The target is an L,D-TPase catalytic domain-containing protein from Hyphomicrobiales.

Target sequence: MRLKAEKSVGRPSTMTVRAKPGDRSRALVSFGGRTEEAAIGRSGMSSRKREGDGATPIASLKLLYGYARTDRIRSPETALDLIPIRSGMLWCDEPRHASYNRLVSAPFNHSHERMMREDGLYDVCLVMDWNMTGRKRYGGSAIFFHIAKPGYKPTEGCVAVSVPAMRRLLPFMRRGTIVKIVR

Starting minibinder sequence: QRNNPDYFSQEENEEHLKGMEQTLKNFAKKYKEAGKSKKLKKGYALDYDRMYRFYKIDYALYVEKLKQ

A model of the two together, with the target as the first chain:
């Protein structure tokens, strides 16, 4: 007799982000039977990620939730929770501040990013749990999965995909999806 | 045991929790004060309610983690 819990417990799917041979700032994302091109950090992947080093961390991370410009992206199909972006939403990247690597509200007199960007990079912006649980100073902050620049220009450590790729990936994502970043 | 100065102390993590509470309050205040077109208010109210609920869940999970 099958238990309801066995059937209803969705195992977290694993999304693999593998460095693309021949281009250290590019990767291939395999998820849901699909492969998508991605941009990664300008310094490639690193097992010793530090704040400001331009590298994407080699790790297995969990997707937690995300942010979206709901005025630009309508009704994305996903089980992942997406928080609507508002202008006062800031992400603290000051390594010595108690709010390091967390959302804070404006005004905020310490180093931060604005979640409401002028460009489209954070039109979908997913939070991976890098350095959020035990938090090390200078261990890296704001390691997101977001929208790529035209031409897949390098990130500062995030993983970025095109809008069409994001739309194809989101239906398979949920809180707890594993993002395995490997060389 | 805290043996690496790269990690945040319990006092610093508790200060972060207070910061998260203040963030919730600030977003509630900003929404109220921002004022918006009445045509858009329904969508913003729903989006704001989601933001508030999800951030509160994340806060509660962080509180539980600090107890471990």
């Amino acid at each position: 007799m099958r238990l309801k819990a066995e059937k209803s417990v969705g195992r977290p799917s694993t999304m693999t982000v593998r460095a693309k041979p021949g281009d250290r700032s590019r990767a291939l994302v395999s998820f849901g039977g699909r492969t998508e091109e991605a941009a990664i950090g300008r310094s490639g992947m690193s097992s010793r990620k530090r704040e400001g080093d331009g590298a994407t961390p080699i790790a297995s991370l969990k997707l937690l939730y995300g942010y979206a410009r709901t005025d630009r992206i309508r009704s994305p199909e996903t089980a992942l929770d997406l928080i609507p972006i508002r202008s006062g939403m800031l992400w603290c990247d000051e390594p010595r501040h108690a709010s390091y690597n967390r959302l804070v509200s404006a005004p905020f007199n310490h180093s931060h990013e604005r979640m409401m960007r002028e460009d489209g990079l954070y039109d979908v912006c997913l939070v991976m749990d890098w350095n959020m649980t035990g938090r090390k100073r200078y261990g890296g902050s704001a390691i997101f999965f977001h929208i790529a620049k035209p031409g897949y220009k390098p990130t500062e450590g995030c993983v970025a995909v095109s809008v069409p790729a994001m739309r194809r990936l989101l239906p398979f994502m949920r809180r707890g999806t594993i993002v395995k970043i490997v060389r | 045991q805290r043996n690496n100065p790269d990690y945040f102390s319990q006092e610093e993590n508790e200060e972060h929790l207070k910061g998260m509470e203040q963030t919730l309050k600030n977003f509630a205040k900003k929404y109220k004060e921002a004022g918006k077109s009445k045509k858009l208010k329904k969508g913003y109210a729903l989006d704001y309610d989601r933001m508030y609920r999800f951030y509160k869940i994340d806060y509660a999970l962080y509180v539980e983690k600090l107890k471990q």

All structures and binding effects described here are computed, and would take experiments to confirm.

## Candidate 1: Y7E and H16K

Swapping in Y7E and H16K is predicted to destabilize the complex greatly. In the starting design, binder loop residue Y7 lies against target G134 and K136, while H16, in helix 1, hydrogen-bonds to the backbone of target A98 beside R102 and R135. The candidate cannot be placed reliably, but those arginines may repel a lysine.

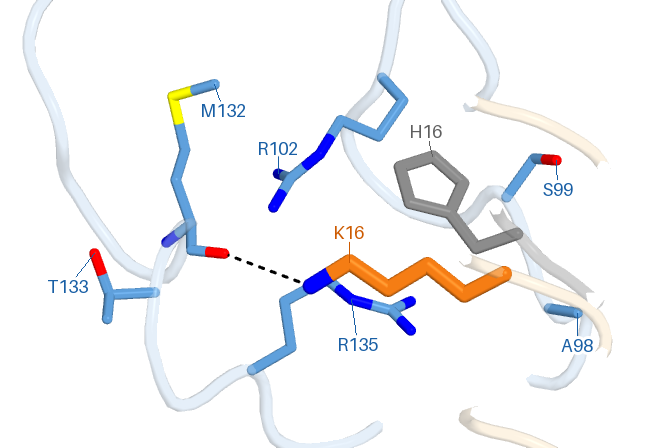
H16K near target A98, S99, R102 and R135, with the old side chain gray, the new one orange and target residues blue. These views use one predicted model apiece and draw its polar contacts as dashes; only those that persist from model to model count as bonds in the text.

## Candidate 2: F8Y and E15L

With F8Y and E15L, the binder ranks worse than the start, which remains the current lead. Its loop residue F8 nestles among target H97, A98, Y100, R135 and R137, and its helix 1 residue E15 touches target A98. An added hydroxyl might fit poorly at position 8, though the binding geometry is uncertain and either swap could be responsible.

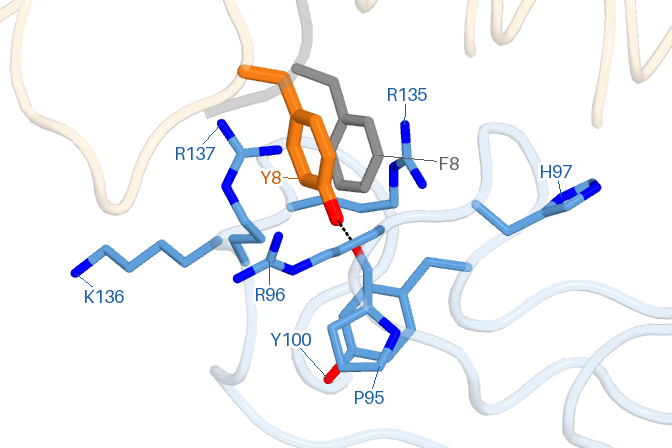
F8Y among target H97, Y100, R135 and R137.

## Candidate 3: Y7F and E12N

The pair Y7F and E12N underperforms badly in silico. Binder Y7 gives up only a hydroxyl, whereas E12, in helix 1, loses the charge behind its salt bridge to target R137. That loss is a plausible cause, but there is no dependable model of the new contacts.

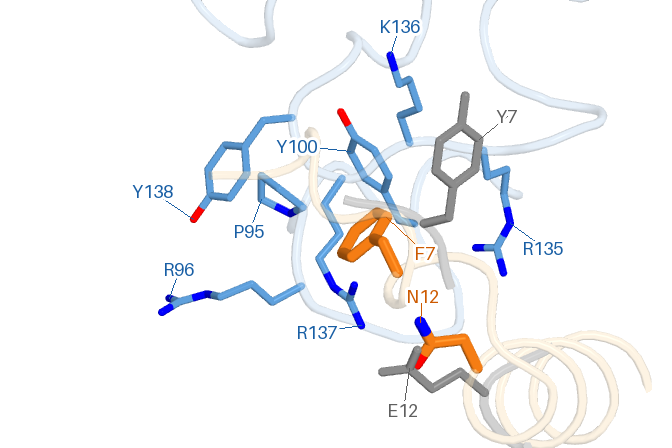
Y7F and E12N laid onto the earlier pose, near target R135, K136 and R137.

## Candidate 4: D47T

On its own, D47T ranks worse than the current lead. In binder helix 2, D47 rests against target P84 and forms a salt bridge with target R86. How the candidate docks is unclear, but neutral threonine cannot replace that ion pair, suggesting that the charge matters.

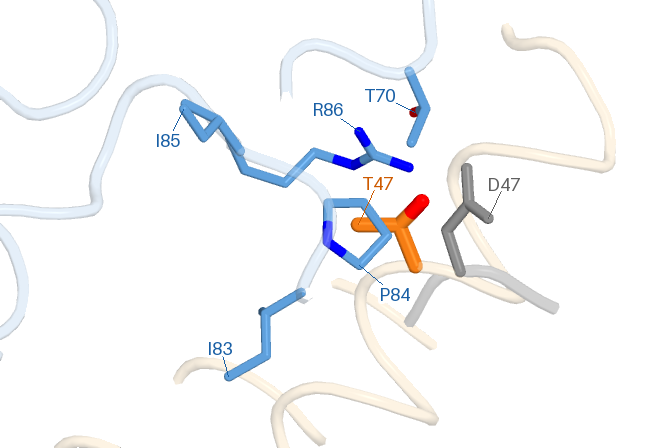
D47T laid onto the earlier pose, beside target P84 and R86.

## Candidate 5: F8G and E12K

A large destabilization is predicted for F8G with E12K. Glycine removes the binder side chain lying between target Y100 and R135, and lysine reverses the charge facing target R137. Both could hurt, although no trustworthy bound arrangement emerges. The start is still the current lead.

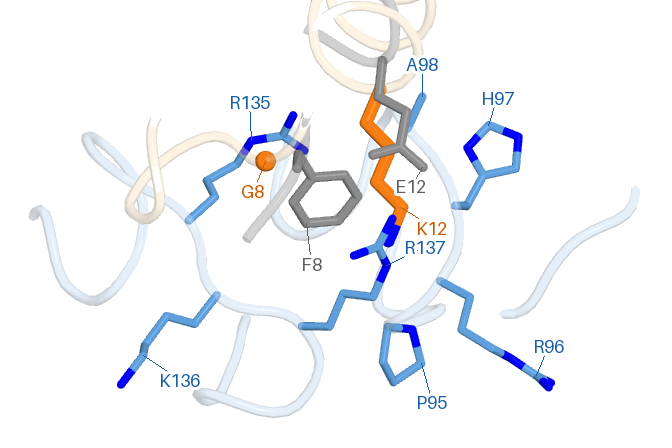
F8G and E12K laid onto the earlier pose, near target H97, A98, R135 and R137.

## Candidate 6: F8L and K65F

Together, F8L and K65F are predicted to stabilize the complex greatly, and this candidate becomes the current lead. Binder L8 keeps the ring's target neighbors except H97, and adds a hydrogen bond between its backbone and that of target R135. In helix 2, binder K65 had leaned on target T133, while F65 only grazes target M132 and T133.

The binder also shifts, bringing its E12 against target A98 and its R50 near target R86. Leucine may let the loop settle more snugly, but neither swap is tested alone.

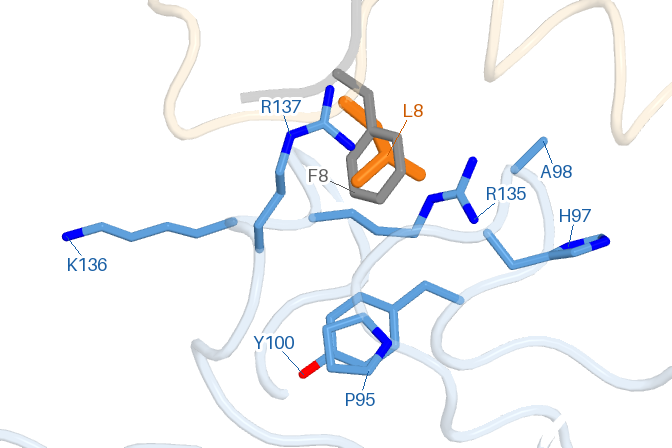
F8L among target H97, A98, Y100, R135 and R137.

## Candidate 7: R50K and Y55A

Combining R50K with Y55A ranks far worse. Both sit in binder helix 2, where K50 still holds a positive charge near target R86. Binder Y55 had hydrogen-bonded to the target backbone at G88 and V104 and lain across target M89 and L103 to S105. Alanine keeps none of this, making it the likelier cause.

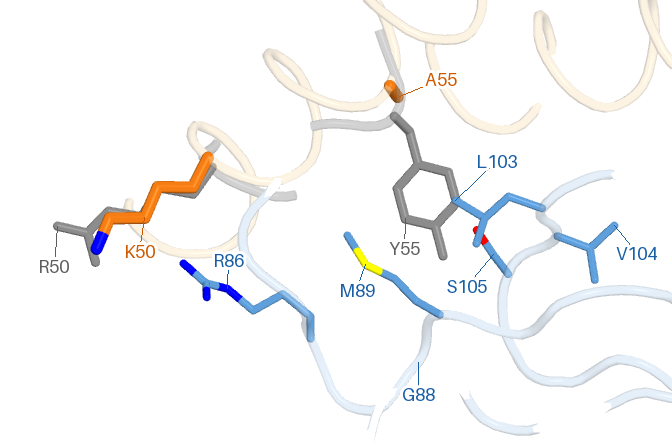
Y55A and R50K with target R86, G88, M89, L103 and V104.

## Candidate 8: D58W and E64Q

The candidate carrying D58W and E64Q underperforms by a wide margin in silico. On binder helix 2, W58 preserves a hydrogen bond to target Y65 and adds nonpolar contact, but forfeits the salt bridge to target R102. Binder Q64 loses only a glancing touch with target R175. Lost charge or excess bulk may outweigh the added packing.

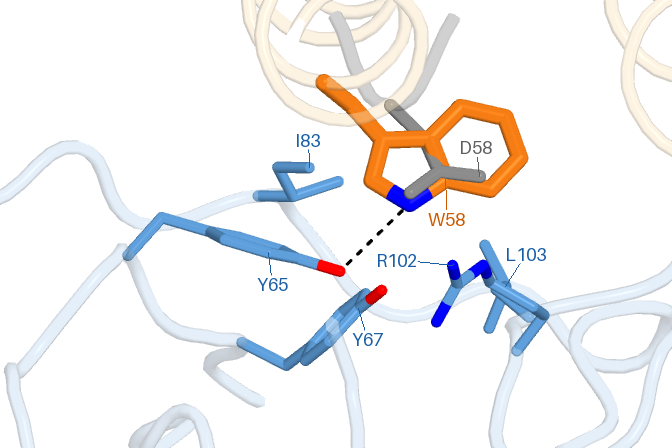
D58W near target Y65, I83, R102 and L103.

## Candidate 9: L61P and Y62F

Introducing L61P and Y62F is predicted to destabilize the complex severely. Binder L61 had touched target Y65, and binder Y62 had rested on target R102 and hydrogen-bonded to target R135. Neither replacement holds a lasting contact, and the binder moves. Proline probably disturbs helix 2, while phenylalanine lacks tyrosine's hydrogen-bonding hydroxyl.

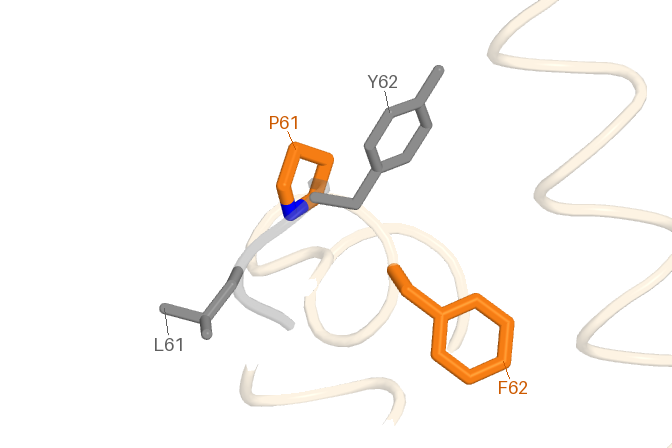
L61P and Y62F, with the old binder laid onto the new pose and no target residue near enough to draw.

## Candidate 10: G43K and R50S

G43K plus R50S outperforms the current lead in silico and takes its place. In binder helix 2, position 43 goes from no stable contact to a backbone hydrogen bond with target R86. Binder S50 only brushes the target, but it removes a positive charge beside that same arginine, plausibly easing repulsion.

As the binder repositions, its R53 gains a salt bridge to target D81. The benefit could come from either swap or both.

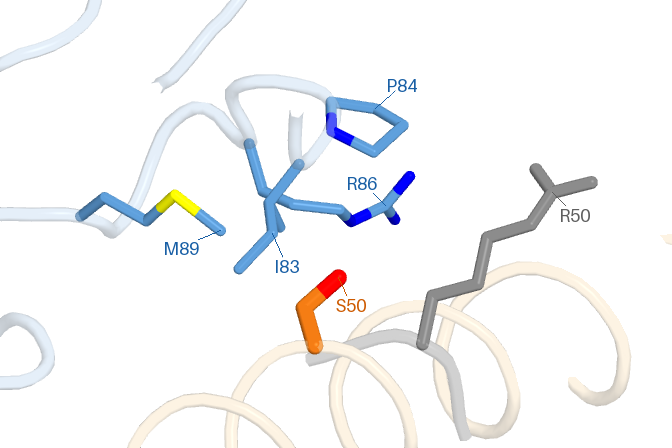
R50S near target I83, P84, R86 and M89, with the old binder laid onto the new pose.

## Candidate 11: E12D and N13F

The ranking hardly moves with E12D and N13F, so neither is kept. Binder D12 retains the salt bridge to target R137, consistent with charge mattering more than length here. Binder F13 trades a hydrogen bond to target R135 for contact with target R102, perhaps an even exchange.

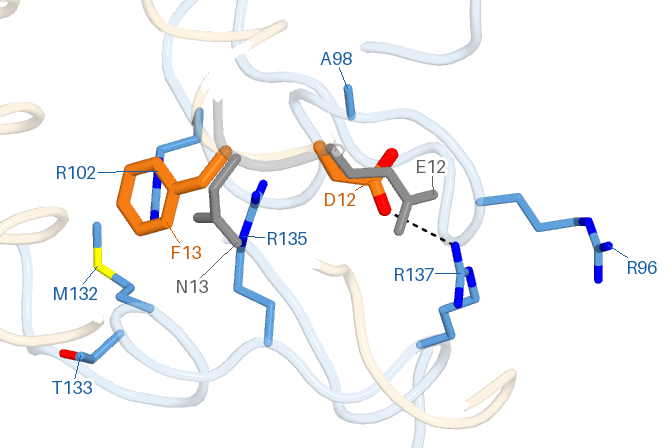
E12D and N13F near target A98, R102, R135 and R137.

## Candidate 12: F27I

The single swap F27I is predicted to destabilize the complex. F27, in binder helix 1, only skims target S105, and isoleucine makes no lasting contact. So small a difference explains little. The hydrogen bond from binder K43 to target R86 also disappears, so the effect may be indirect.

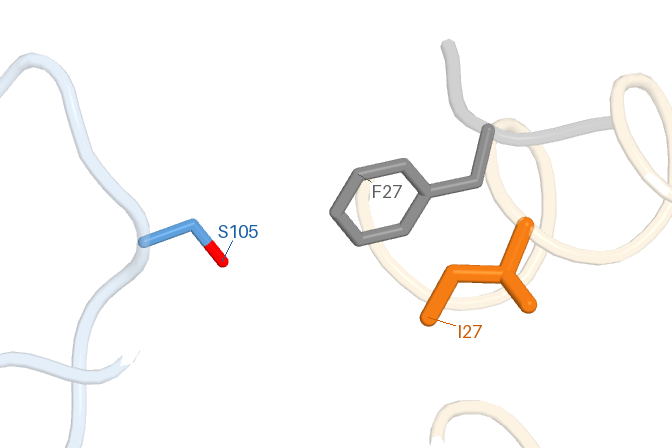
F27I beside target S105.

## Candidate 13: Y7E and L46V

Y7E with L46V ranks about level with the current lead, which stays. Binder E7 keeps only faint contact with the target loop that tyrosine had covered, while binder V46 touches target R86 as leucine did. The ring at position 7 thus seems dispensable. This points toward H16K as the problem in candidate 1, although the surrounding design differs.

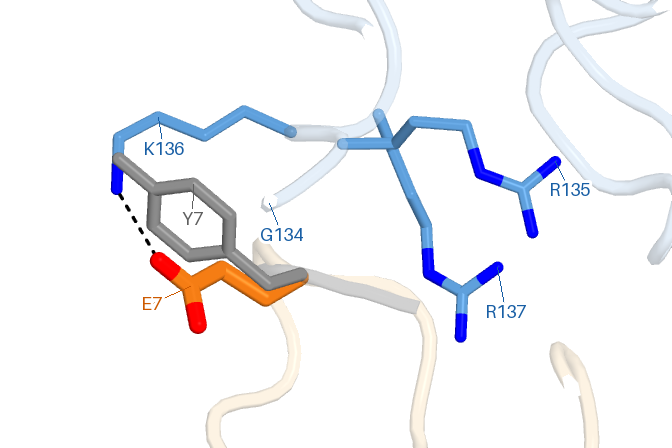
Y7E alongside target G134, R135, K136 and R137.

## Candidate 14: N13A and S50A

Predicted stability is essentially unchanged by N13A and S50A, and they are not carried forward. Binder A13 loses the hydrogen bond to target R135, which again appears expendable. Binder A50 sits as lightly as serine near target R86, suggesting that a small, uncharged side chain is enough.

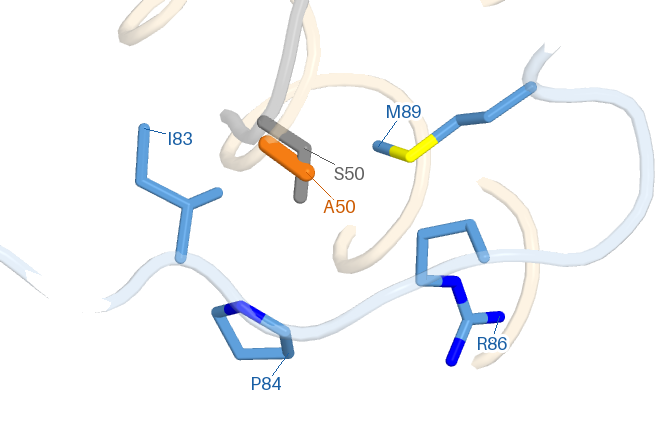
S50A near target I83, P84, R86 and M89.

## Candidate 15: F54T

F54T ranks better and becomes the current lead. In binder helix 2, F54 had spread over target Y65, Y67, I83, M89 and L103. Threonine still touches L103 and adds a hydrogen bond to Y67. Binder S50 and R53 gain hydrogen bonds to the target backbone at P84 and L82, respectively.

The smaller side chain may let the helix seat more closely, offsetting the loss of binder K43's bond to target R86 and binder D58's salt bridge to target R102.

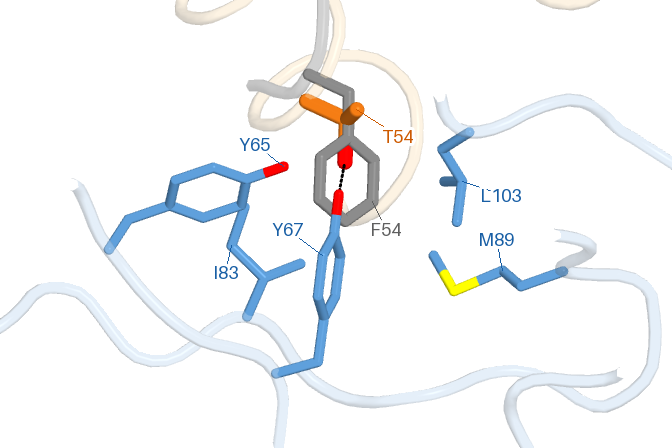
F54T among target Y65, Y67, I83, M89 and L103.

## The resulting design

Candidate 15 is the best overall. It carries F8L, G43K, R50S, F54T and K65F, ranks far better than the start, and has a confidently predicted interface.

Final sequence: QRNNPDYLSQEENEEHLKGMEQTLKNFAKKYKEAGKSKKLKKKYALDYDSMYRTYKIDYALYVEFLKQ

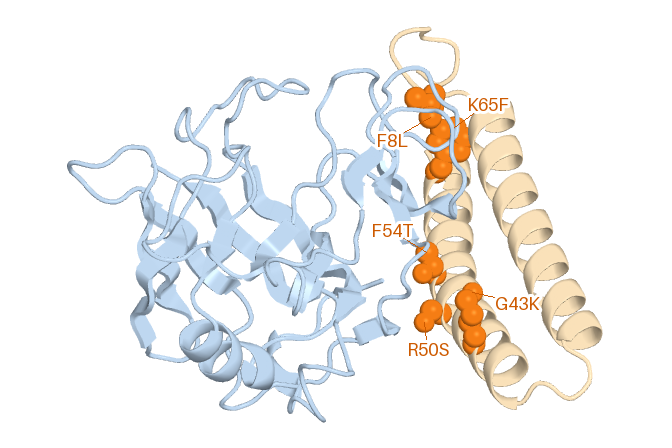
The final complex, with the target pale blue, the binder pale orange and side chains that differ from the start as orange spheres.

## What this target wants

Around target A98 and R135 to R137, the predictions favor a binder loop held by backbone hydrogen bonds, with leucine at position 8, followed by an acid at 12 and histidine at 16. These preferences are inferred from paired swaps. Binder positions 7 and 13 appear more tolerant.

Along helix 2, they favor an acid at 47 for target R86, a small neutral residue at 50, and threonine over phenylalanine at 54, facing target Y67. Binder R53 supplies a salt bridge to target D81.

The predictions argue against positive charges at binder positions 12, 16 and 50, all near target arginines, and against proline within helix 2. They also favor keeping binder F27, Y55, D58, L61 and Y62. None is a main contact in the final model, yet candidates that replace them, mostly in paired swaps, rank worse or far worse.